The target is a bacterial DUF488 domain-containing protein.

Target sequence: MVVCTIGFAKKNLKAFISKLRAADVKKVVDIRLHNTLQLAGYAKKDDLEYVLDLVGIGYEHHPELAPTEEILDGYKKKGISWAEYERLFRALLAERDPLKNSPLARQPGPICILCAEDKPTQCHRRLVAEHFTERVHGVEIRHL

Starting minibinder sequence: QIVMTEELKNLFDDLQKKLLEEFGYNFTFEQMYEEVKENIRRYPEDFKGLDPDNLTEKQVEDLIEKYLRPD

Predicted structure:
Amino acid sequence: MVVCTIGFAKKNLKAFISKLRAADVKKVVDIRLHNTLQLAGYAKKDDLEYVLDLVGIGYEHHPELAPTEEILDGYKKKGISWAEYERLFRALLAERDPLKNSPLARQPGPICILCAEDKPTQCHRRLVAEHFTERVHGVEIRHL
Amino acid sequence: QIVMTEELKNLFDDLQKKLLEEFGYNFTFEQMYEEVKENIRRYPEDFKGLDPDNLTEKQVEDLIEKYLRPD
């Protein structure tokens, strides 16, 4: 099973779609807590889903893979470190066990986990992709 | 009609720079504010407790902060 990740920061629509198509992505899995808080462009929930549909890519919003408001605000507003955010979010994923009996664990083609950040290193999409490797056999991670 | 404090002007200036640098969008303050209001109208369940025709300065500041740091 191939699990890609992508962020929309610093990518225009052409670059974003080109990366997904080059990786043969079949479905984008949106793990944002807030997928309608975009002023710019294609990344709003309805606009993103429509654009992806035009090029034959599925879209699903999976808030069970998103942080809680408290964890997100702690990092974005109240100055908790990335290391503390990572620890809290990994604990959240372990408690939720979101891939247990989930169709996401059995996807036949490449899926792509979406968040906002440019790089995966300080983004929860990396932690979600790693959670896939812990719960699903034969996962290959590909950061786009 | 919203009153422009120095803090709100600074937040809108930061957002304008971000939109231009990341996406090539050159919006005026008025265009950005209208987009904030339209977003509330389009997704009322995501913005419970907000009235797009009666936003307080603090409510607008809080929204702009979230636009600056998306997840």
């Amino acid at each position: 099973m191939v699990v890609c990740t992508i962020g929309f920061a610093k990518k225009n629509l052409k670059a974003f779609i080109s990366k997904l198509r080059a990786a043969d992505v079949k479905k984008v899995v949106d793990i944002r807590l807030h997928n309608t808080l975009q002023l710019a462009g294609y990344a709003k929930k309805d606009d993103l889903e429509y654009v992806l549909d035009l090029v034959g890519i599925g879209y699903e919003h999976h808030p069970e893979l998103a942080p809680t408001e408290e964890i997100l605000d702690g990092y974005k507003k109240k100055g908790i470190s990335w290391a503390e955010y990572e620890r809290l979010f990994r604990a959240l994923l372990a408690e939720r066990d979101p891939l247990k009996n989930s169709p996401l664990a059995r996807q036949p083609g490449p899926i792509c986990i979406l968040c906002a950040e440019d790089k995966p290193t300080q983004c929860h999409r990396r932690l979600v992709a790693e959670h896939f490797t812990e719960r699903v056999h034969g996962v290959e991670i590909r950061h786009l | 009609q919203i009153v422009m404090t120095e803090e709100l002007k600074n937040l809108f200036d930061d957002l304008q720079k971000k939109l231009l640098e990341e996406f090539g969008y050159n919006f005026t303050f008025e265009q950005m504010y209208e987009e904030v209001k339209e977003n509330i109208r389009r997704y009322p369940e995501d913005f419970k407790g907000l009235d797009p025709d009666n936003l307080t300065e603090k409510q607008v500041e809080d929204l702009i902060e979230k636009y600056l740091r998306p997840d």

All structures and effects on binding described here are a prediction model's presumably sensible estimates, not measurements.

## Round 1: L19F

Problem: In the binder's first helix, L19 rests against target L39. What does an aromatic ring do here?

Solution: Predicted affinity is essentially unchanged, so the starting design stays. F19 reaches target L39 and A40, but binder N39 loses hydrogen bonds, perhaps offsetting the added packing.

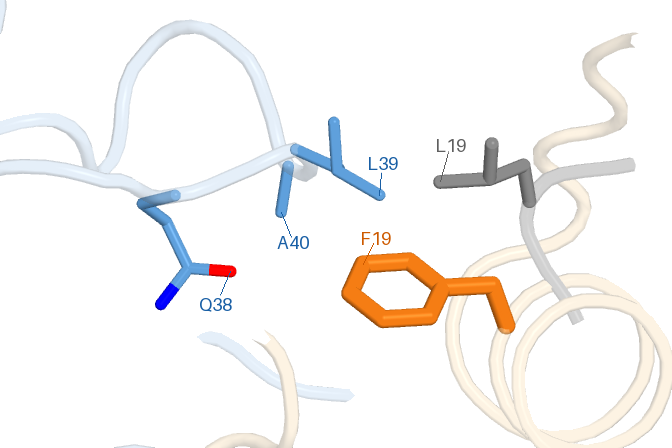
L19F beside target Q38, L39 and A40, with the old side chain gray, the new one orange and target residues blue. Dashes in these pictures mark polar contacts in a single prediction; some don't hold up in repeat predictions, and the text doesn't count them.

## Round 2: F23I/Y25F/F27M

Problem: Binder F23, in helix 1, contacts target F8 and A40. In the following loop, Y25 covers target A40 and G41, while F27 grazes target L39. What happens when all three change?

Solution: The variant is a poorer predicted binder and is dropped. It has no reliably modelled pose, so contacts cannot explain the result.

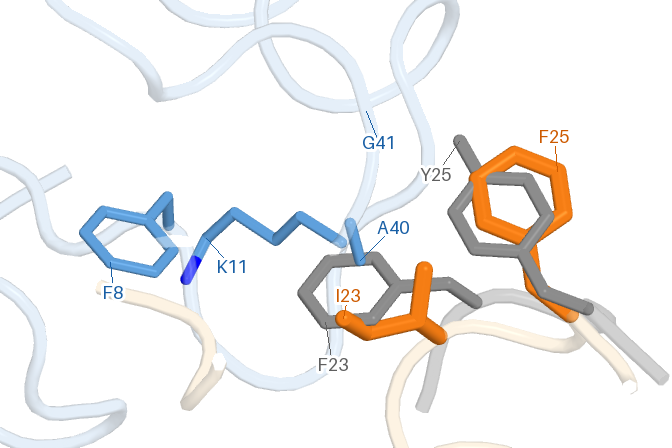
Y25F and F23I, overlaid on the earlier design's pose, near target F8, K11, A40 and G41.

## Round 3: Y67F

Problem: Binder Y67, in helix 3, lies across target L37, Q38 and L39. Does its hydroxyl matter?

Solution: Predicted affinity holds about level, and tyrosine stays. F67 loses target Q38 but keeps both leucines, suggesting that the ring does most of the work.

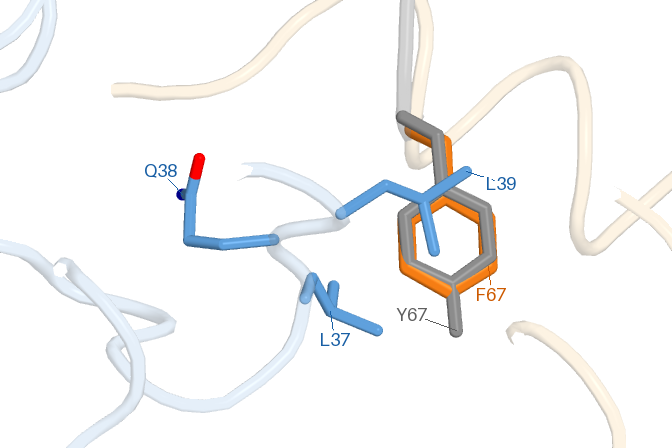
Y67F beside target L37, Q38 and L39.

## Round 4: F23V/E65Q

Problem: Binder F23 meets target F8 and A40, whereas E65, in helix 3, has no steady partner. What follows from shrinking one and neutralizing the other?

Solution: Predicted affinity rises, making this the best design so far. V23 only brushes target A40 and Q65 has no steady contact, but binder E35 and N39 gain contacts with target L39. Either that adjustment or the removed charge might help; the pair does not separate them.

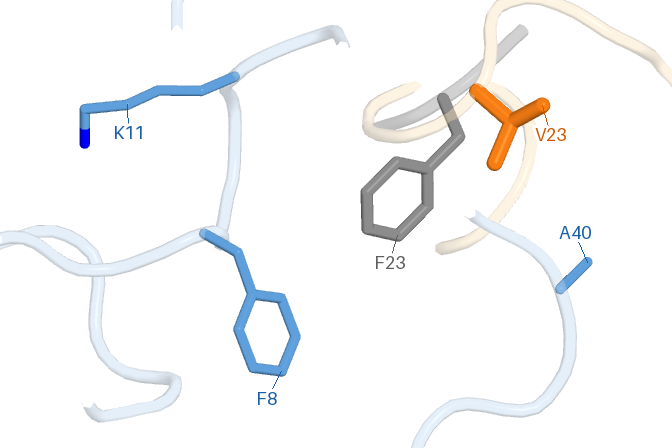
F23V near target F8, K11 and A40.

## Round 5: F27L/R69Y/P70A

Problem: Binder F27 now contacts target A40. R69, ending helix 3, and P70, just beyond, both hydrogen-bond to target K76, and P70 also touches target A116. How does this combination fare?

Solution: It is predicted to stabilize the complex, and all three substitutions carry forward. Y69 lies against target K76 and K77, A70 meets target L37, and L27 skims target A40. A ring may suit the lysines' hydrocarbon stems, though the credit cannot be assigned here.

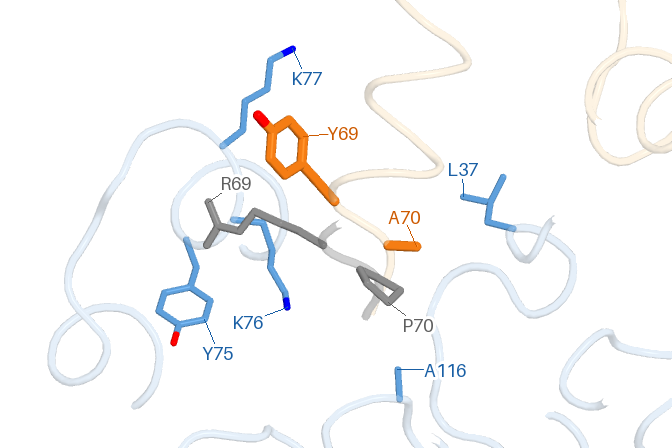
R69Y and P70A among target L37, Y75, K76, K77 and A116.

## Round 6: R42Y

Problem: Binder R42, in helix 2, forms a salt bridge with target D47 but sits near the positive target K44. Is a neutral ring preferable?

Solution: Predicted affinity falls, so arginine remains. Y42 leans on target D46, which apparently does not repay the lost charge pairing.

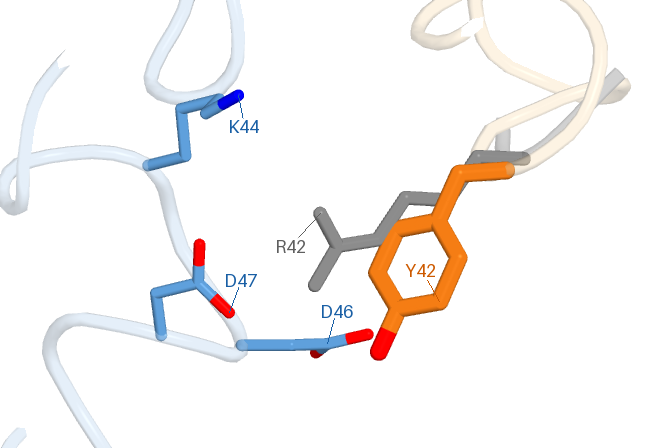
R42Y near target K44, D46 and D47.

## Round 7: N39E/D71E

Problem: Binder N39, in helix 2, hydrogen-bonds to the backbone of target T36. The binder's terminal D71 nestles among target R32, L33, L72 and H124, with hydrogen bonds to the target backbone at L33 and A116. What do two glutamates do?

Solution: They are computed to be strongly unfavorable and are discarded. No dependable pose emerges. Longer side chains might disrupt either site, and glutamate lacks asparagine's hydrogen-bond donor.

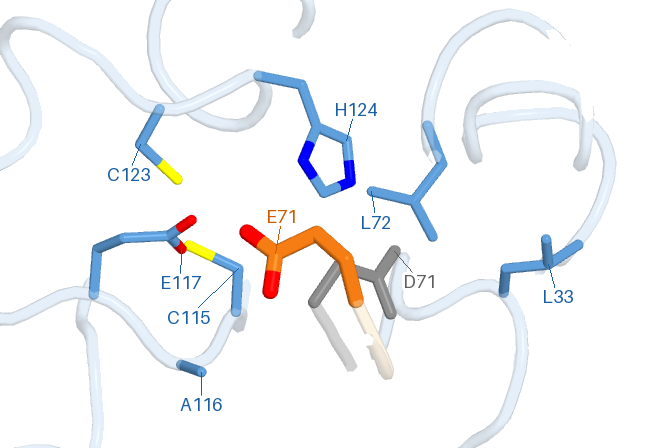
D71E among target L33, L72, C115, A116, E117, C123 and H124.

## Round 8: V23F/M32F/Y69R

Problem: Binder V23 grazes target Q38 and A40, M32 in helix 2 grazes target L39, and Y69 rests on target K76 and K77. What comes of restoring two starting residues while enlarging M32?

Solution: Predicted affinity falls sharply, and the set is rejected. F23 reaches target F8, A9 and Q38, and F32 meets target L39. R69 pairs with target D73 but approaches target K77. Repulsion from that lysine, or crowding by F32, could be responsible.

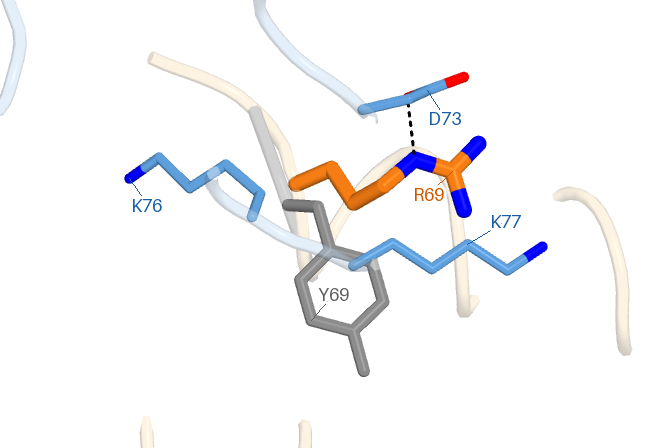
Y69R beside target D73, K76 and K77.

## Round 9: N39H/D71Y

Problem: Binder N39 bonds to the target's T36 backbone, and D71 occupies the site around target L33, L72 and H124. How do rings fare in these places?

Solution: This is a poorer predicted binder, so neither is kept. H39 preserves the bond and adds packing against target L37 and L39. Y71 relocates to target Q38, L39 and A40, and leaving the original site may be the cost.

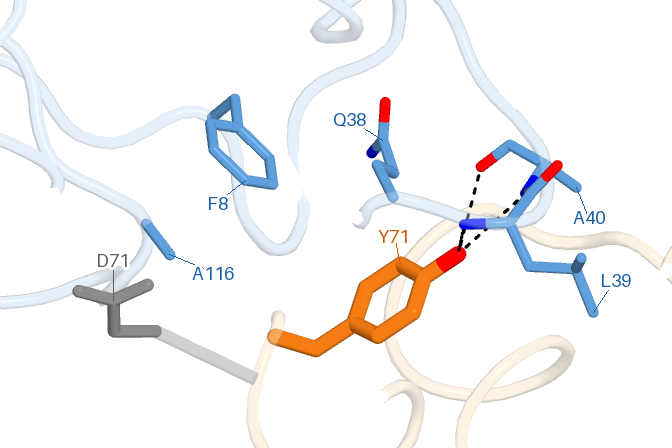
D71Y, with the old binder overlaid on the new pose, near target F8, Q38, L39, A40 and A116.

## Round 10: Y25Q

Problem: Binder Y25 covers target A40 and G41. Does this loop position need a ring?

Solution: The substitution is computed to be roughly neutral, and Y25 stays. Q25 scarcely reaches target A40, so the ring's packing seems dispensable.

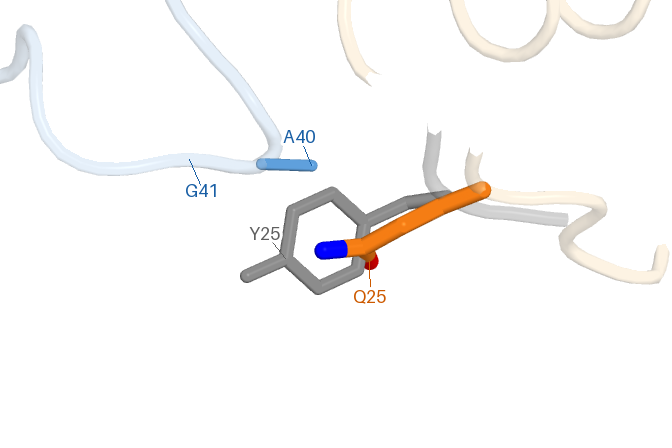
Y25Q beside target A40 and G41.

## Round 11: L15F/R42H/Y67R

Problem: Binder L15, in helix 1, brushes target L39. R42 pairs with target D47, and Y67 sits on target L37 and L39. What does replacing all three do?

Solution: It is predicted to destabilize the complex greatly and is set aside. The pose is uncertain, but a lost salt bridge and a charge placed against leucines are plausible causes.

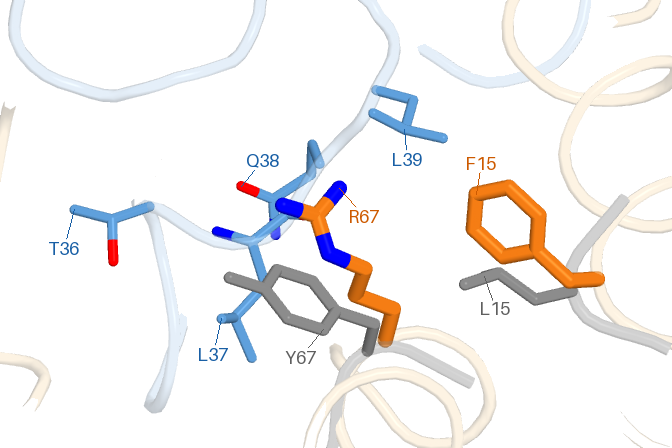
Y67R and L15F near target T36, L37, Q38 and L39.

## Round 12: A70M

Problem: A70, in the binder's tail, touches target L37. What does a longer hydrophobic side chain bring?

Solution: Predicted affinity falls, and alanine is retained. M70 adds contact with target Q38, but binder L19, K66 and D71 each lose packing, suggesting that the bulk displaces other parts of the interface.

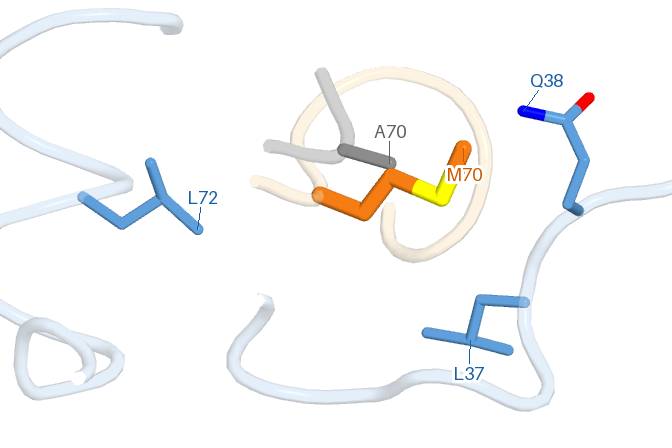
A70M near target L37, Q38 and L72.

## Round 13: D46G/Y69Q

Problem: Binder D46, in the loop after helix 2, hydrogen-bonds to target T36, while Y69 lies along target K76 and K77. How do glycine and glutamine compare?

Solution: They give a far poorer predicted binder and are not adopted. G46 has no steady partner, Q69 bonds to target D73, and binder D71 comes near the like-charged target E117. The lost T36 bond and a looser loop may contribute.

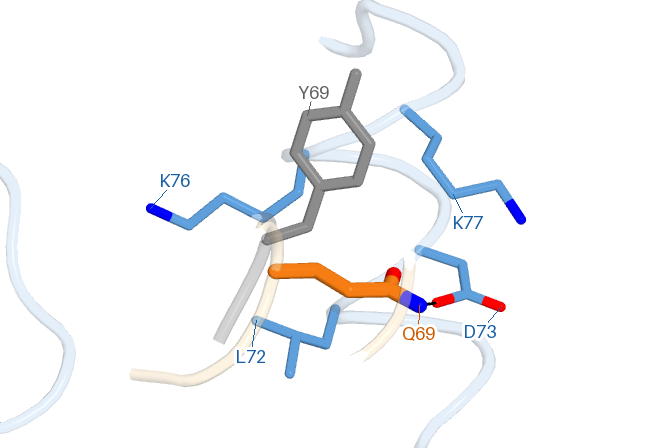
Y69Q among target L72, D73, K76 and K77.

## Round 14: E21Q/N39Y/Y43H

Problem: Binder E21, in helix 1, just reaches target K10. N39 bonds to target T36, and loop residue Y43 contacts target T36 and D46. What is the combined effect?

Solution: Predicted affinity falls steeply, leaving the best design so far in place. With no trustworthy pose, crowding by Y39 and lost Y43 packing remain conjectures.

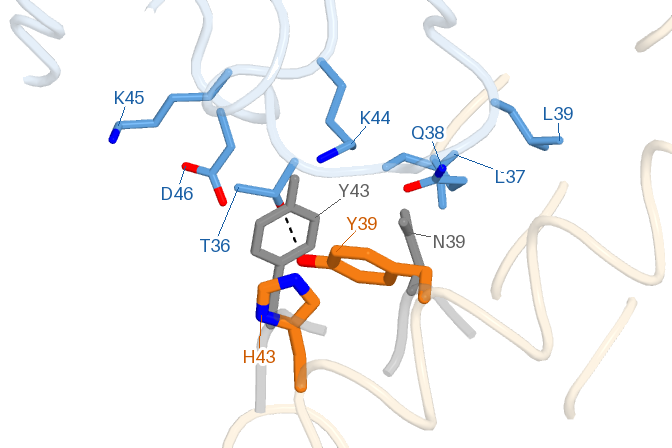
N39Y and Y43H near target T36, L37, Q38, L39, K44, K45 and D46.

## Round 15: L27K

Problem: Binder loop residue L27 makes only glancing contact with target A40. Does a charge here matter?

Solution: Lysine is computed to be highly unfavorable, so leucine stays. K27 has no steady target contact, and binder E35 and D46 lose packing. These changes hardly explain so large an effect; leucine may support the binder's own fold.

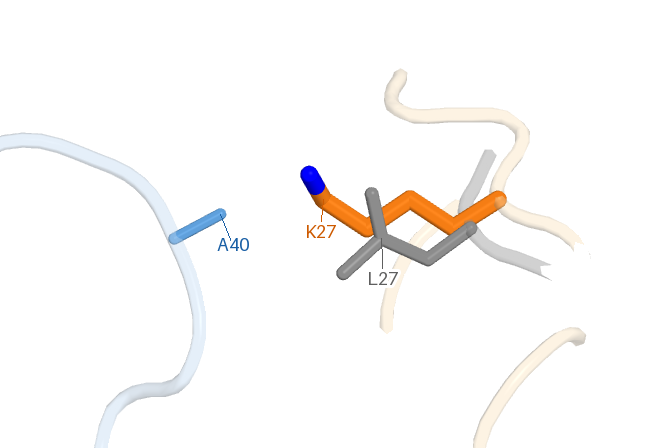
L27K near target A40.

## Round 16: Y25W

Problem: Binder Y25 spans target A40 and G41. How does a larger ring fare?

Solution: Tryptophan is predicted to destabilize the complex and is dropped. It keeps target A40 but loses G41. Since glutamine is tolerated with even less contact, awkward bulk is the likelier cause.

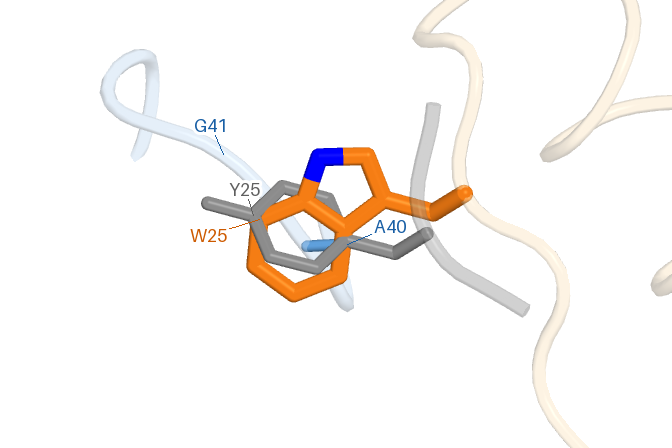
Y25W beside target A40 and G41.

## Round 17: V23F

Problem: Binder V23 lightly touches target Q38 and A40. What happens when phenylalanine returns alone?

Solution: Predicted affinity rises, and this becomes the best design so far. F23 settles against target F8 and A9, probably covering hydrophobic surface that valine cannot reach. This suggests that the accompanying substitutions drive the outcomes of rounds 4 and 8, although the surrounding sequence differs in round 4.

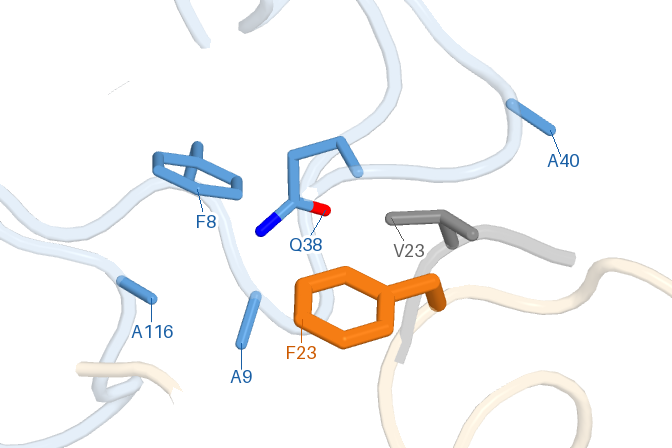
V23F among target F8, A9, Q38, A40 and A116.

## Round 18: Y69Q

Problem: Binder Y69 rests against target K76 and K77. What does glutamine do on its own?

Solution: It is computed to be unfavorable, so tyrosine remains. Q69 still touches both lysines, but binder Q65 loses a hydrogen bond to target K77. The ring may offer a broader surface that holds that lysine in position.

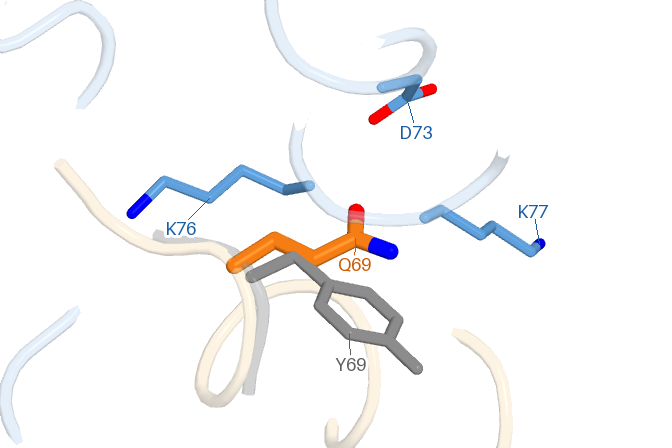
Y69Q beside target D73, K76 and K77.

## What the predictions favor

The best design overall comes from round 17. It differs from the start by F27L/E65Q/R69Y/P70A and is a far better predicted binder.

Final sequence: QIVMTEELKNLFDDLQKKLLEEFGYNLTFEQMYEEVKENIRRYPEDFKGLDPDNLTEKQVEDLIQKYLYAD

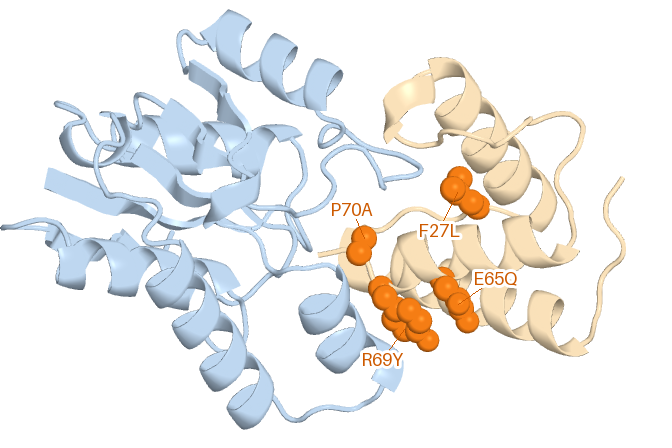
The final complex, with the target pale blue, the binder pale orange and side chains that differ from the start as orange spheres.

The predictions favor hydrophobic cover for the target loop around L37 and L39, supplied by binder L19, M32, V36, F47, a ring at 67 and a small alanine at 70. On either side, they favor binder F23 against target F8 and A9, and binder Y69, with Q65 nearby, against target K76 and K77.

The favored polar arrangement has binder N39 and D46 hydrogen-bonding to target T36, a positive R42 and aromatic Y43 facing the target's acidic D46/D47 patch, and a compact D71 beside target L72 and H124. Among these, only R42 is tested alone.

The predictions argue against extra bulk at binder positions 25 and 70, lysine at 27, and trading R42 for tyrosine or Y69 for glutamine. More tentatively, they disfavor a charge at 67 and larger residues at 39 and 71.